Target, squalene synthase HpnC from Pseudomonadota: MRTPPSLSSDNRPVNPTEPPAPHRTTAQTAPATAPASGPALAPPVTHYENFPVASLLCPPHLRQPIAAIYAFARAADDLADEGDASPDERLADLAAYRAQLHAMAAGERPLPRWAAIFTPLQAVQKSHDLPVALLDDLLDAFMQDVAKTRDQTVYADRTELLDYCRRSANPVGRLLLHLYGVHGDAALAQSDAICSALQLINFWQDLSVDLPRGRHYLTDADCAAHGVDRAQLATLRRTPQTDALVMDCAHWARVLMLQGAPLVHRLPGRAGWELRLVVQGGLRILDKVEALNGASLHTRPTLGPLDRARMLGRSLRM

Starting design, a 64-residue minibinder: MPPFRMNGRNFPIYVLEAIIFVDDFAEKLDDDDDDDDDDDDKRKKFALALLLFLPLVQKMFNSR

Co-folded model of the target and the binder:
Amino acid sequence: MRTPPSLSSDNRPVNPTEPPAPHRTTAQTAPATAPASGPALAPPVTHYENFPVASLLCPPHLRQPIAAIYAFARAADDLADEGDASPDERLADLAAYRAQLHAMAAGERPLPRWAAIFTPLQAVQKSHDLPVALLDDLLDAFMQDVAKTRDQTVYADRTELLDYCRRSANPVGRLLLHLYGVHGDAALAQSDAICSALQLINFWQDLSVDLPRGRHYLTDADCAAHGVDRAQLATLRRTPQTDALVMDCAHWARVLMLQGAPLVHRLPGRAGWELRLVVQGGLRILDKVEALNGASLHTRPTLGPLDRARMLGRSLRM
Amino acid sequence: MPPFRMNGRNFPIYVLEAIIFVDDFAEKLDDDDDDDDDDDDKRKKFALALLLFLPLVQKMFNSR
Repeated sequence: MRTPPSLSSDNRPVNPTEPPAPHRTTAQTAPATAPASGPALAPPVTHYENFPVASLLCPPHLRQPIAAIYAFARAADDLADEGDASPDERLADLAAYRAQLHAMAAGERPLPRWAAIFTPLQAVQKSHDLPVALLDDLLDAFMQDVAKTRDQTVYADRTELLDYCRRSANPVGRLLLHLYGVHGDAALAQSDAICSALQLINFWQDLSVDLPRGRHYLTDADCAAHGVDRAQLATLRRTPQTDALVMDCAHWARVLMLQGAPLVHRLPGRAGWELRLVVQGGLRILDKVEALNGASLHTRPTLGPLDRARMLGRSLRM
Repeated sequence: MPPFRMNGRNFPIYVLEAIIFVDDFAEKLDDDDDDDDDDDDKRKKFALALLLFLPLVQKMFNSR
């Protein structure tokens, strides 16, 4: 029969070396297949006709798991950022929230305070085997934000800033890959690169908003390398040195985004196309930072209708 | 439907909000159609979902 050691059988329902827990089965969603030529029912998206119907029906709407993760992350972000609480009150609330996450993972029934969040999240955690450590990382990042703002501390170097991104942004991508059934170290690394790049892009886009709020994402090492004094950054006045600093940071984010971009071809159906649009949106913001010659201390770049057209066109060519 | 909220400093979590919004819209299209959708109807719903996602990506980057 058909179990030679060298054969990876596409006909086998599950290889014994497959990941330990199935997510939503791809059998309940159409498997990804190469697009077949089909009739177009409406003009304009030029690649619409090229996707097979199975690919178009990508994983059944993962709305319930995605909504549960979003509600969890959003409530944590609100604890960190909303209202009039002191930093120490925010950290105490986040610690209580983290205790609820761990109690949920241990199988305990959620207490009333956050039951609207943890009851559906616990159901999803059980049905989809959600990695709780990723949710816990998000809480670490929110706590770090509160502490850095309280203490008016800054990031020393790119290693420290990327460590923040690994907890603030990368878990979102990893949770989505988990739900999509996309596994493997290469896919995880590409997802981390995209998510870290997105976070960096927001930092370089938002300098004129963040700096007046005491939020400092330009690192000490990068400032020193360009001869930029932090007191000068607080004025939001551009100099050739601040322009060069921001341009260097934009280049760094672009390198990361381009490293991760091939992930778009590994995601099923709609998810892959959604990621193309996100990647191209981030790259388009970086294009605008470059068009401003790095002057995002002065002017916050944004996307307009022409940018949407460029994003769509570039997404189609990926 | 609650107002769509595309703000906050943890940008990647708001990708989840955009996905949810498009899923909710796609579900409403299914409620308006017969249960026996053909392949062309499914292609139209897919294309419409992506066209709705594009301006949400724009909003994610434009909102602060």

The binder's first helix lay against target Ile66, Tyr70, Val172 and Leu176, and its second against target Trp273, Leu277, Val278 and Leu303. Its terminal loops met charged patches around this largely hydrophobic site. All structures and binding effects were computed, not measured, and may be mistaken. Below, replaced residues belong to the binder and their contact partners to the target.

## Round 1

Lysine went in place of Arg9, glycine of Pro12, glutamate of Lys42 and valine of Gln58. Arg9 had formed salt bridges with Asp81 and Asp145, Pro12 had touched Ala169 and Val172, Lys42 had met Val53 and Leu57, and Gln58 had hydrogen-bonded to Leu303 and Arg308.

Predicted binding stayed put, and the starting design remained the template, the base for further replacements. The binder shifted, Lys9 found no lasting partner and Gly12 only grazed Val172. The contacts did not explain why these losses were tolerated.

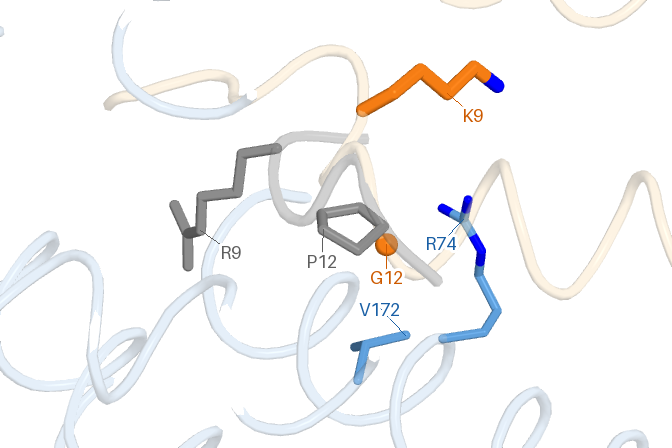
Lysine in place of Arg9 and glycine in place of Pro12, with the old binder overlaid on the new pose, old side chains gray, new ones orange, and target Arg74 and Val172 blue. Each close-up shows one of several predicted models, with close polar atoms joined by dashes; the text follows the consensus of the predictions, so the two can differ.

## Round 2

Lysines went in place of Asn7 and Arg9, and leucine in place of Pro12. Asn7 had brushed Arg74, Arg9 had paired with Asp81 and Asp145, and Pro12 had rested on Ala169 and Val172.

Our model suggested enhanced recognition of the target, and all three replacements entered the template. Lys7 made a backbone hydrogen bond to Arg74, Lys9 paired with Asp210, and Leu12 kept proline's partners. Leucine plausibly suited both the helix and this nonpolar patch, though its effect was not isolated.

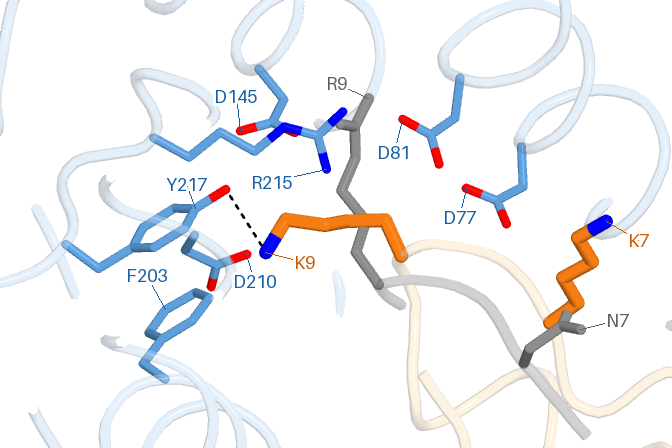
Lysines in place of Asn7 and Arg9, with target Asp77, Asp81, Asp145, Asp210 and Arg215.

## Round 3

This round put valine in place of Ile20, threonine of Val22 and tyrosine of Arg64. Ile20 had touched Ile66, Ala67 and Tyr70, Val22 had skimmed Arg270 and Glu274, and terminal Arg64 had paired with Asp206 and Asp210.

Computed affinity roughly matched that of the template, which was kept. Val20 lost Tyr70, while Tyr64 hydrogen-bonded to Asp210 and Arg213, perhaps compensating for the lost salt bridges.

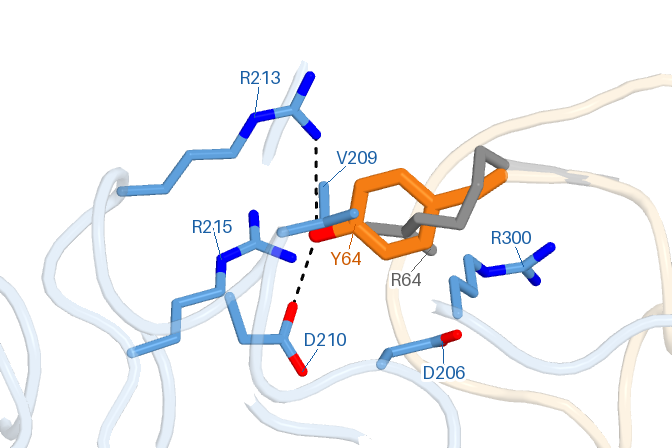
Tyrosine in place of Arg64, with target Asp206, Val209, Asp210 and Arg213.

## Round 4

Arginine went in place of Asp30, methionine of Pro55, glutamate of Gln58 and tyrosine of Arg64. Asp30 had lacked a stable partner, Pro55 had grazed Arg308, Gln58 had hydrogen-bonded to it, and Arg64 had paired with Asp206 and Asp210.

Predicted binding went up, and all four were carried forward. Met55 lay against Arg308, Glu58 formed a salt bridge with it, Tyr64 repeated its earlier contacts, and Arg30 stayed free. Charge pairing and removal of a proline from the second helix were both plausible causes, but could not be separated.

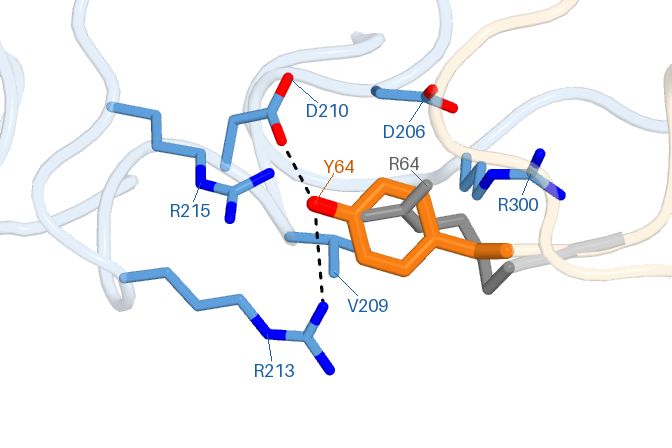
Tyrosine in place of Arg64, with target Asp206, Asp210, Arg213 and Arg300.

## Round 5

The replacements were alanine in place of Leu16, threonine of Val22 and phenylalanine of Tyr64. Leu16 had nestled among Ile66, Ile69, Tyr70, Val172 and Leu176. Val22 had touched Arg270, and Tyr64 had hydrogen-bonded to Asp210 and Arg213.

Our model suggested hindered recognition, so the template stood. The binder moved, Ala16 reached only Tyr70, and Phe64 made just a backbone hydrogen bond to Arg300. An underfilled hydrophobic pocket was a likely cost, possibly alongside the missing tyrosine hydroxyl.

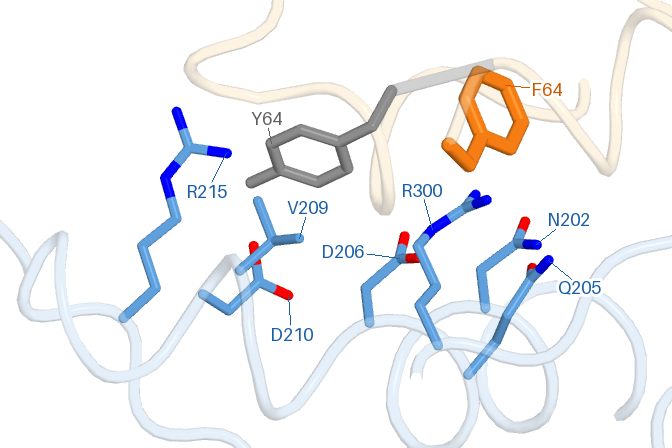
Phenylalanine in place of Tyr64, with target Asp206, Val209, Asp210 and Arg300.

## Round 6

Isoleucine went in place of Lys7, valine of Ile20, tyrosine of Val57 and alanine of Ser63. In the template, Lys7 had paired with Glu82, Ile20 had lain along the helix bearing Ile66, Val57 had fitted against Leu277, Val278 and Met311, and Ser63's backbone had bonded to Arg300.

Modelled affinity decreased sharply, and the variant was dropped. In a shifted pose, Ile7 met Arg215 and Tyr217, while Tyr57 exchanged Met311 for Glu274. The ring may have been too bulky for valine's space, and the lost salt bridge may also have mattered.

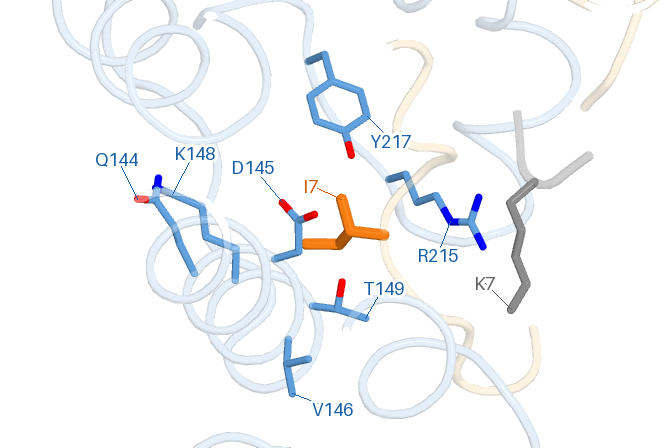
Isoleucine in place of Lys7, the old binder overlaid on the new pose, with target Asp145, Arg215 and Tyr217.

## Round 7

This round put lysine in place of Arg5, glutamine of Leu16 and lysine of Leu51. Arg5 had leaned on Arg74, Leu16 had filled the pocket around Ile69 and Val172, and Leu51 had brushed Leu312.

Predicted binding went down steeply, leaving the template unchanged. The binder shifted, Lys5 left Arg74, Lys51 had no steady partner and Gln16 retained only Tyr70. A polar amide probably served this pocket poorly, consistent with the earlier loss when alanine sat there.

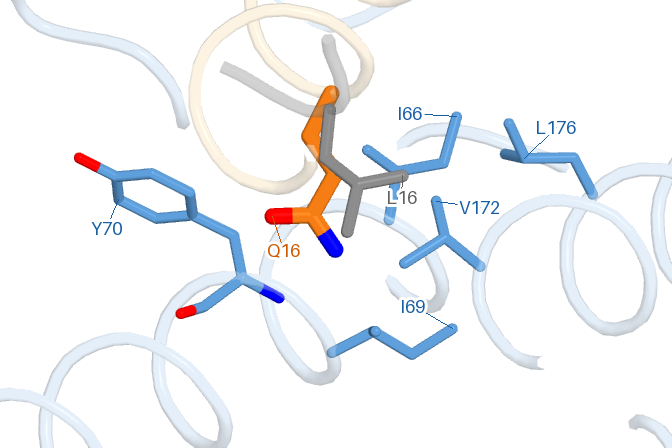
Glutamine in place of Leu16, with target Ile66, Ile69, Tyr70, Val172 and Leu176.

## Round 8

Tryptophans went in place of Phe11 and Glu27, and lysine in place of Leu50. Phe11 had touched Leu198, Asn202 and Val278, Glu27 had skimmed His61, and Leu50 had rested on Trp273.

Our model indicated poorer recognition, and none was kept. Trp11 gained a hydrogen bond to Asn202 but lost Val278 as the pose changed. Trp27 only brushed Leu57, and Lys50 still met Trp273. Extra bulk at binder position 11 or charge at 50 could have been responsible.

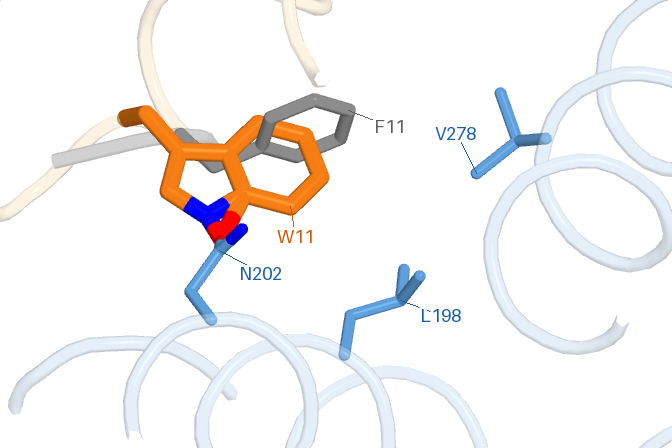
Tryptophan in place of Phe11, with target Leu198, Asn202 and Val278.

## Round 9

The variant carried tryptophan in place of both Tyr14 and Phe61, methionine in place of Val57 and phenylalanine in place of Asn62. Tyr14 had hydrogen-bonded to Arg74, and Asn62 to Leu303's backbone. Val57 had touched Leu277, Val278 and Met311, and Phe61 had covered Gly281, Gly282 and Ile285.

Computed affinity decreased relative to the template, which stayed. Trp61 additionally reached Ile201 and Asn202, but those hydrogen bonds vanished and Met57 kept only Val278. The losses apparently outweighed any benefit from the larger ring.

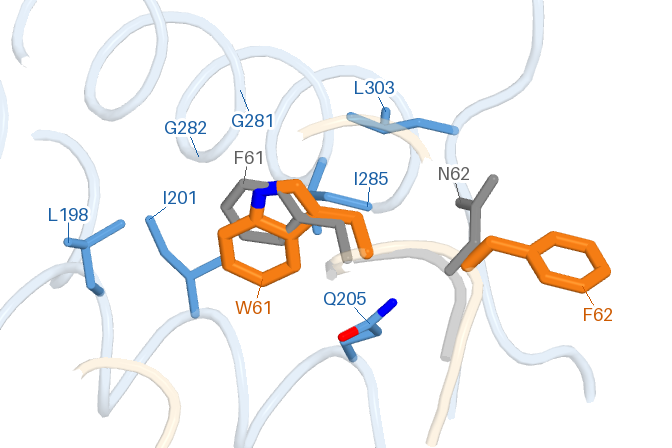
Tryptophan in place of Phe61 and phenylalanine in place of Asn62, with target Ile201, Gly281, Ile285 and Leu303.

## Round 10

Glutamine went in place of Arg5, alanine of Ile13, methionine of Glu17 and arginine of Glu58. Arg5 had met Arg74, and Ile13 had touched Tyr70, Ala73 and Phe142. Glu17 had hydrogen-bonded to Tyr70, and Glu58 had paired with Arg308.

Predicted binding fell far, and the template was retained. The binder moved, Ala13 kept only Tyr70, Met17 lost the hydrogen bond, and Arg58 brought positive charge beside Arg308. Repulsion and thinner packing were likely contributors.

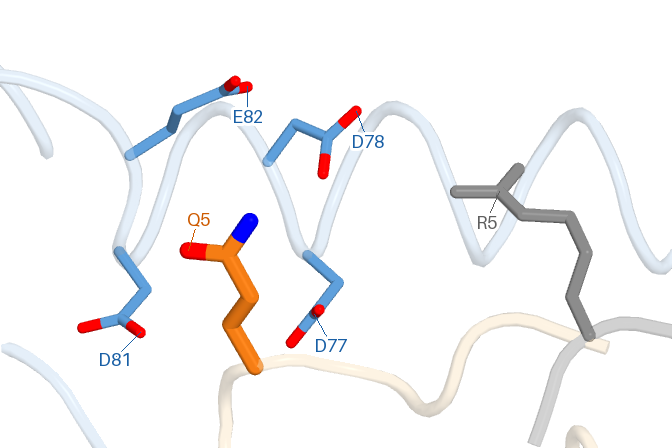
Glutamine in place of Arg5, the old binder overlaid on the new pose, with target Asp77, Asp78, Asp81 and Glu82.

## Round 11

Glutamines went in place of Asn10 and Ser63, leucine in place of Ile19 and aspartate in place of Glu58. Asn10 had grazed Asp77 and Phe142, Ile19 had touched Leu176, Glu58 had paired with Arg308, and Ser63's backbone had bonded to Arg300.

Our model suggested weaker recognition, so the template held. Gln10 and Leu19 gained contacts and Asp58 kept the salt bridge, although binder Tyr64 lost target Arg213. These changes offered no clear explanation.

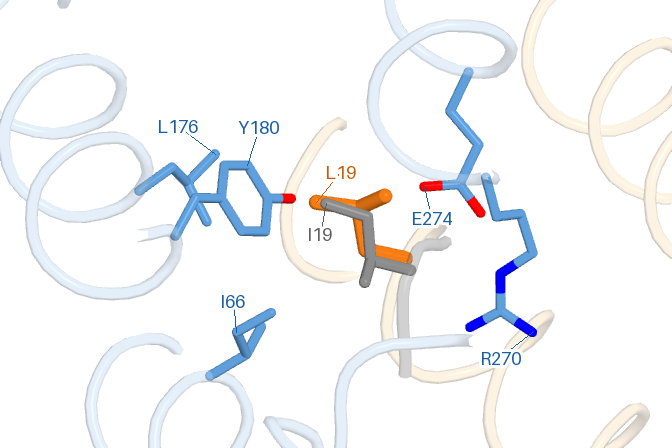
Leucine in place of Ile19, with target Ile66, Leu176 and Glu274.

## Round 12

This round put lysine in place of Arg5, tyrosine of Glu17, arginine of Ile20 and asparagine of Ser63. The old residues had met, respectively, Arg74, Tyr70, the helix bearing Ile66, and Arg300.

Modelled affinity was about level with the template, which remained. Lys5 paired with Asp77 and Asp78, Tyr17 touched Tyr70 without a hydrogen bond, and Arg20 bonded to Arg63's backbone but lost Ile66 and Tyr70. Gains and losses may have cancelled.

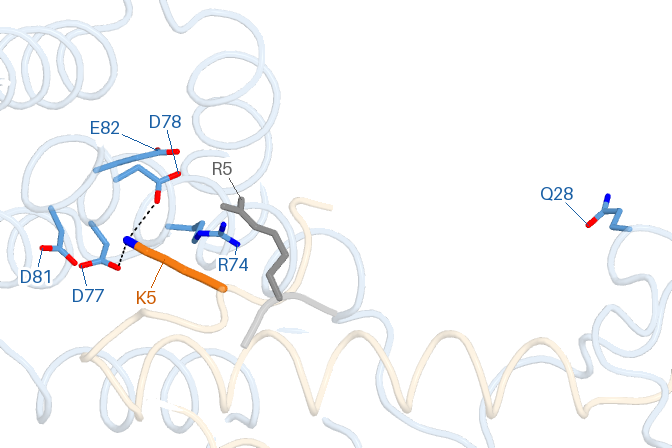
Lysine in place of Arg5, with target Arg74, Asp77 and Asp78.

## Round 13

Arginine went in place of Lys9, proline of Phe11, aspartate of Glu17 and glutamine of Asp24. Lys9 had sat near Arg215, Phe11 had touched Leu198, Asn202 and Val278, Glu17 had bonded to Tyr70, and Asp24 had paired with Arg63.

Predicted binding hardly changed, and the template stayed. Pro11 kept Leu198 and Asn202, suggesting that an aromatic ring was dispensable there. In the shifted pose, binder Glu27 took over the salt bridge to target Arg63.

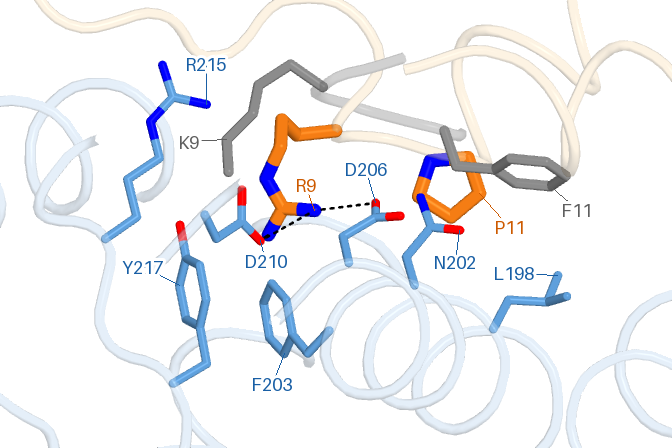
Arginine in place of Lys9 and proline in place of Phe11, with target Leu198, Asn202 and Arg215.

## Round 14

Arginines went in place of Lys9 and Tyr64, and glutamine in place of Glu17. Lys9 had neighboured Arg215, Glu17 had hydrogen-bonded to Tyr70, and Tyr64 to Asp210 and Arg213.

Our model suggested essentially unaffected recognition, and the template was kept. Arg9 paired with Asp145, Gln17 preserved the hydrogen bond, and Arg64 merely brushed Arg300. Either the loop's gain offset the terminal loss, or neither mattered much.

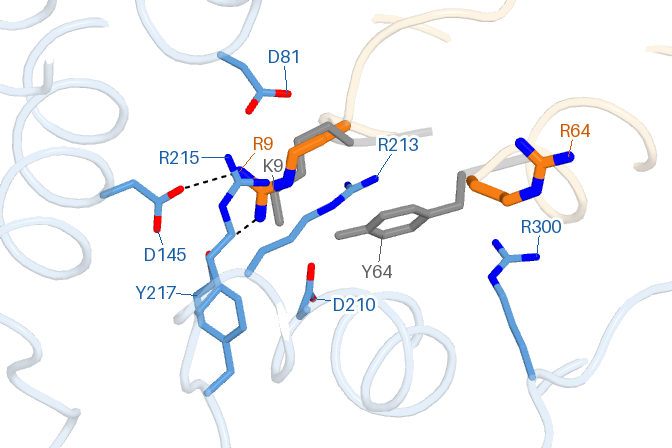
Arginines in place of Lys9 and Tyr64, with target Asp145, Asp210, Arg213 and Arg300.

## What the predictions favored

The best design came from round 4, with a confidently modelled interface and far better predicted binding than the start. It carried the new residues Lys7, Lys9, Leu12, Arg30, Met55, Glu58 and Tyr64.

Final design: MPPFRMKGKNFLIYVLEAIIFVDDFAEKLRDDDDDDDDDDDKRKKFALALLLFLMLVEKMFNSY

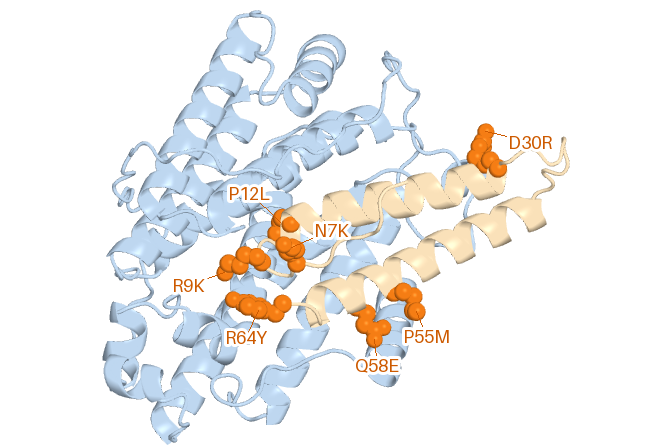
The final complex, with the target pale blue, the binder pale orange and side chains that differ from the start as orange spheres.

Because replacements always came in groups, each preference was an inference. On the binder's first helix, the predictions favored substantial aliphatic side chains at 12, 13 and especially 16, facing the target surface around Tyr70 and Val172. On the second, they favored compact valine at 57 and glutamate at 58, opposite target Arg308, with methionine at 55. Binder Phe46, Phe53 and Leu54 also carried the interface but were never varied, while Phe61 and Asn62 supplied packing and hydrogen bonds at the helix end.

Binder positions 9, 17, 20 and 64 appeared more tolerant. The predictions argued against small or polar residues at 16, larger ones at 57 and positive charge at 58, and less clearly against aspartate at 58 or tryptophan at 11 and 61. Added contacts alone did not ensure better predicted binding.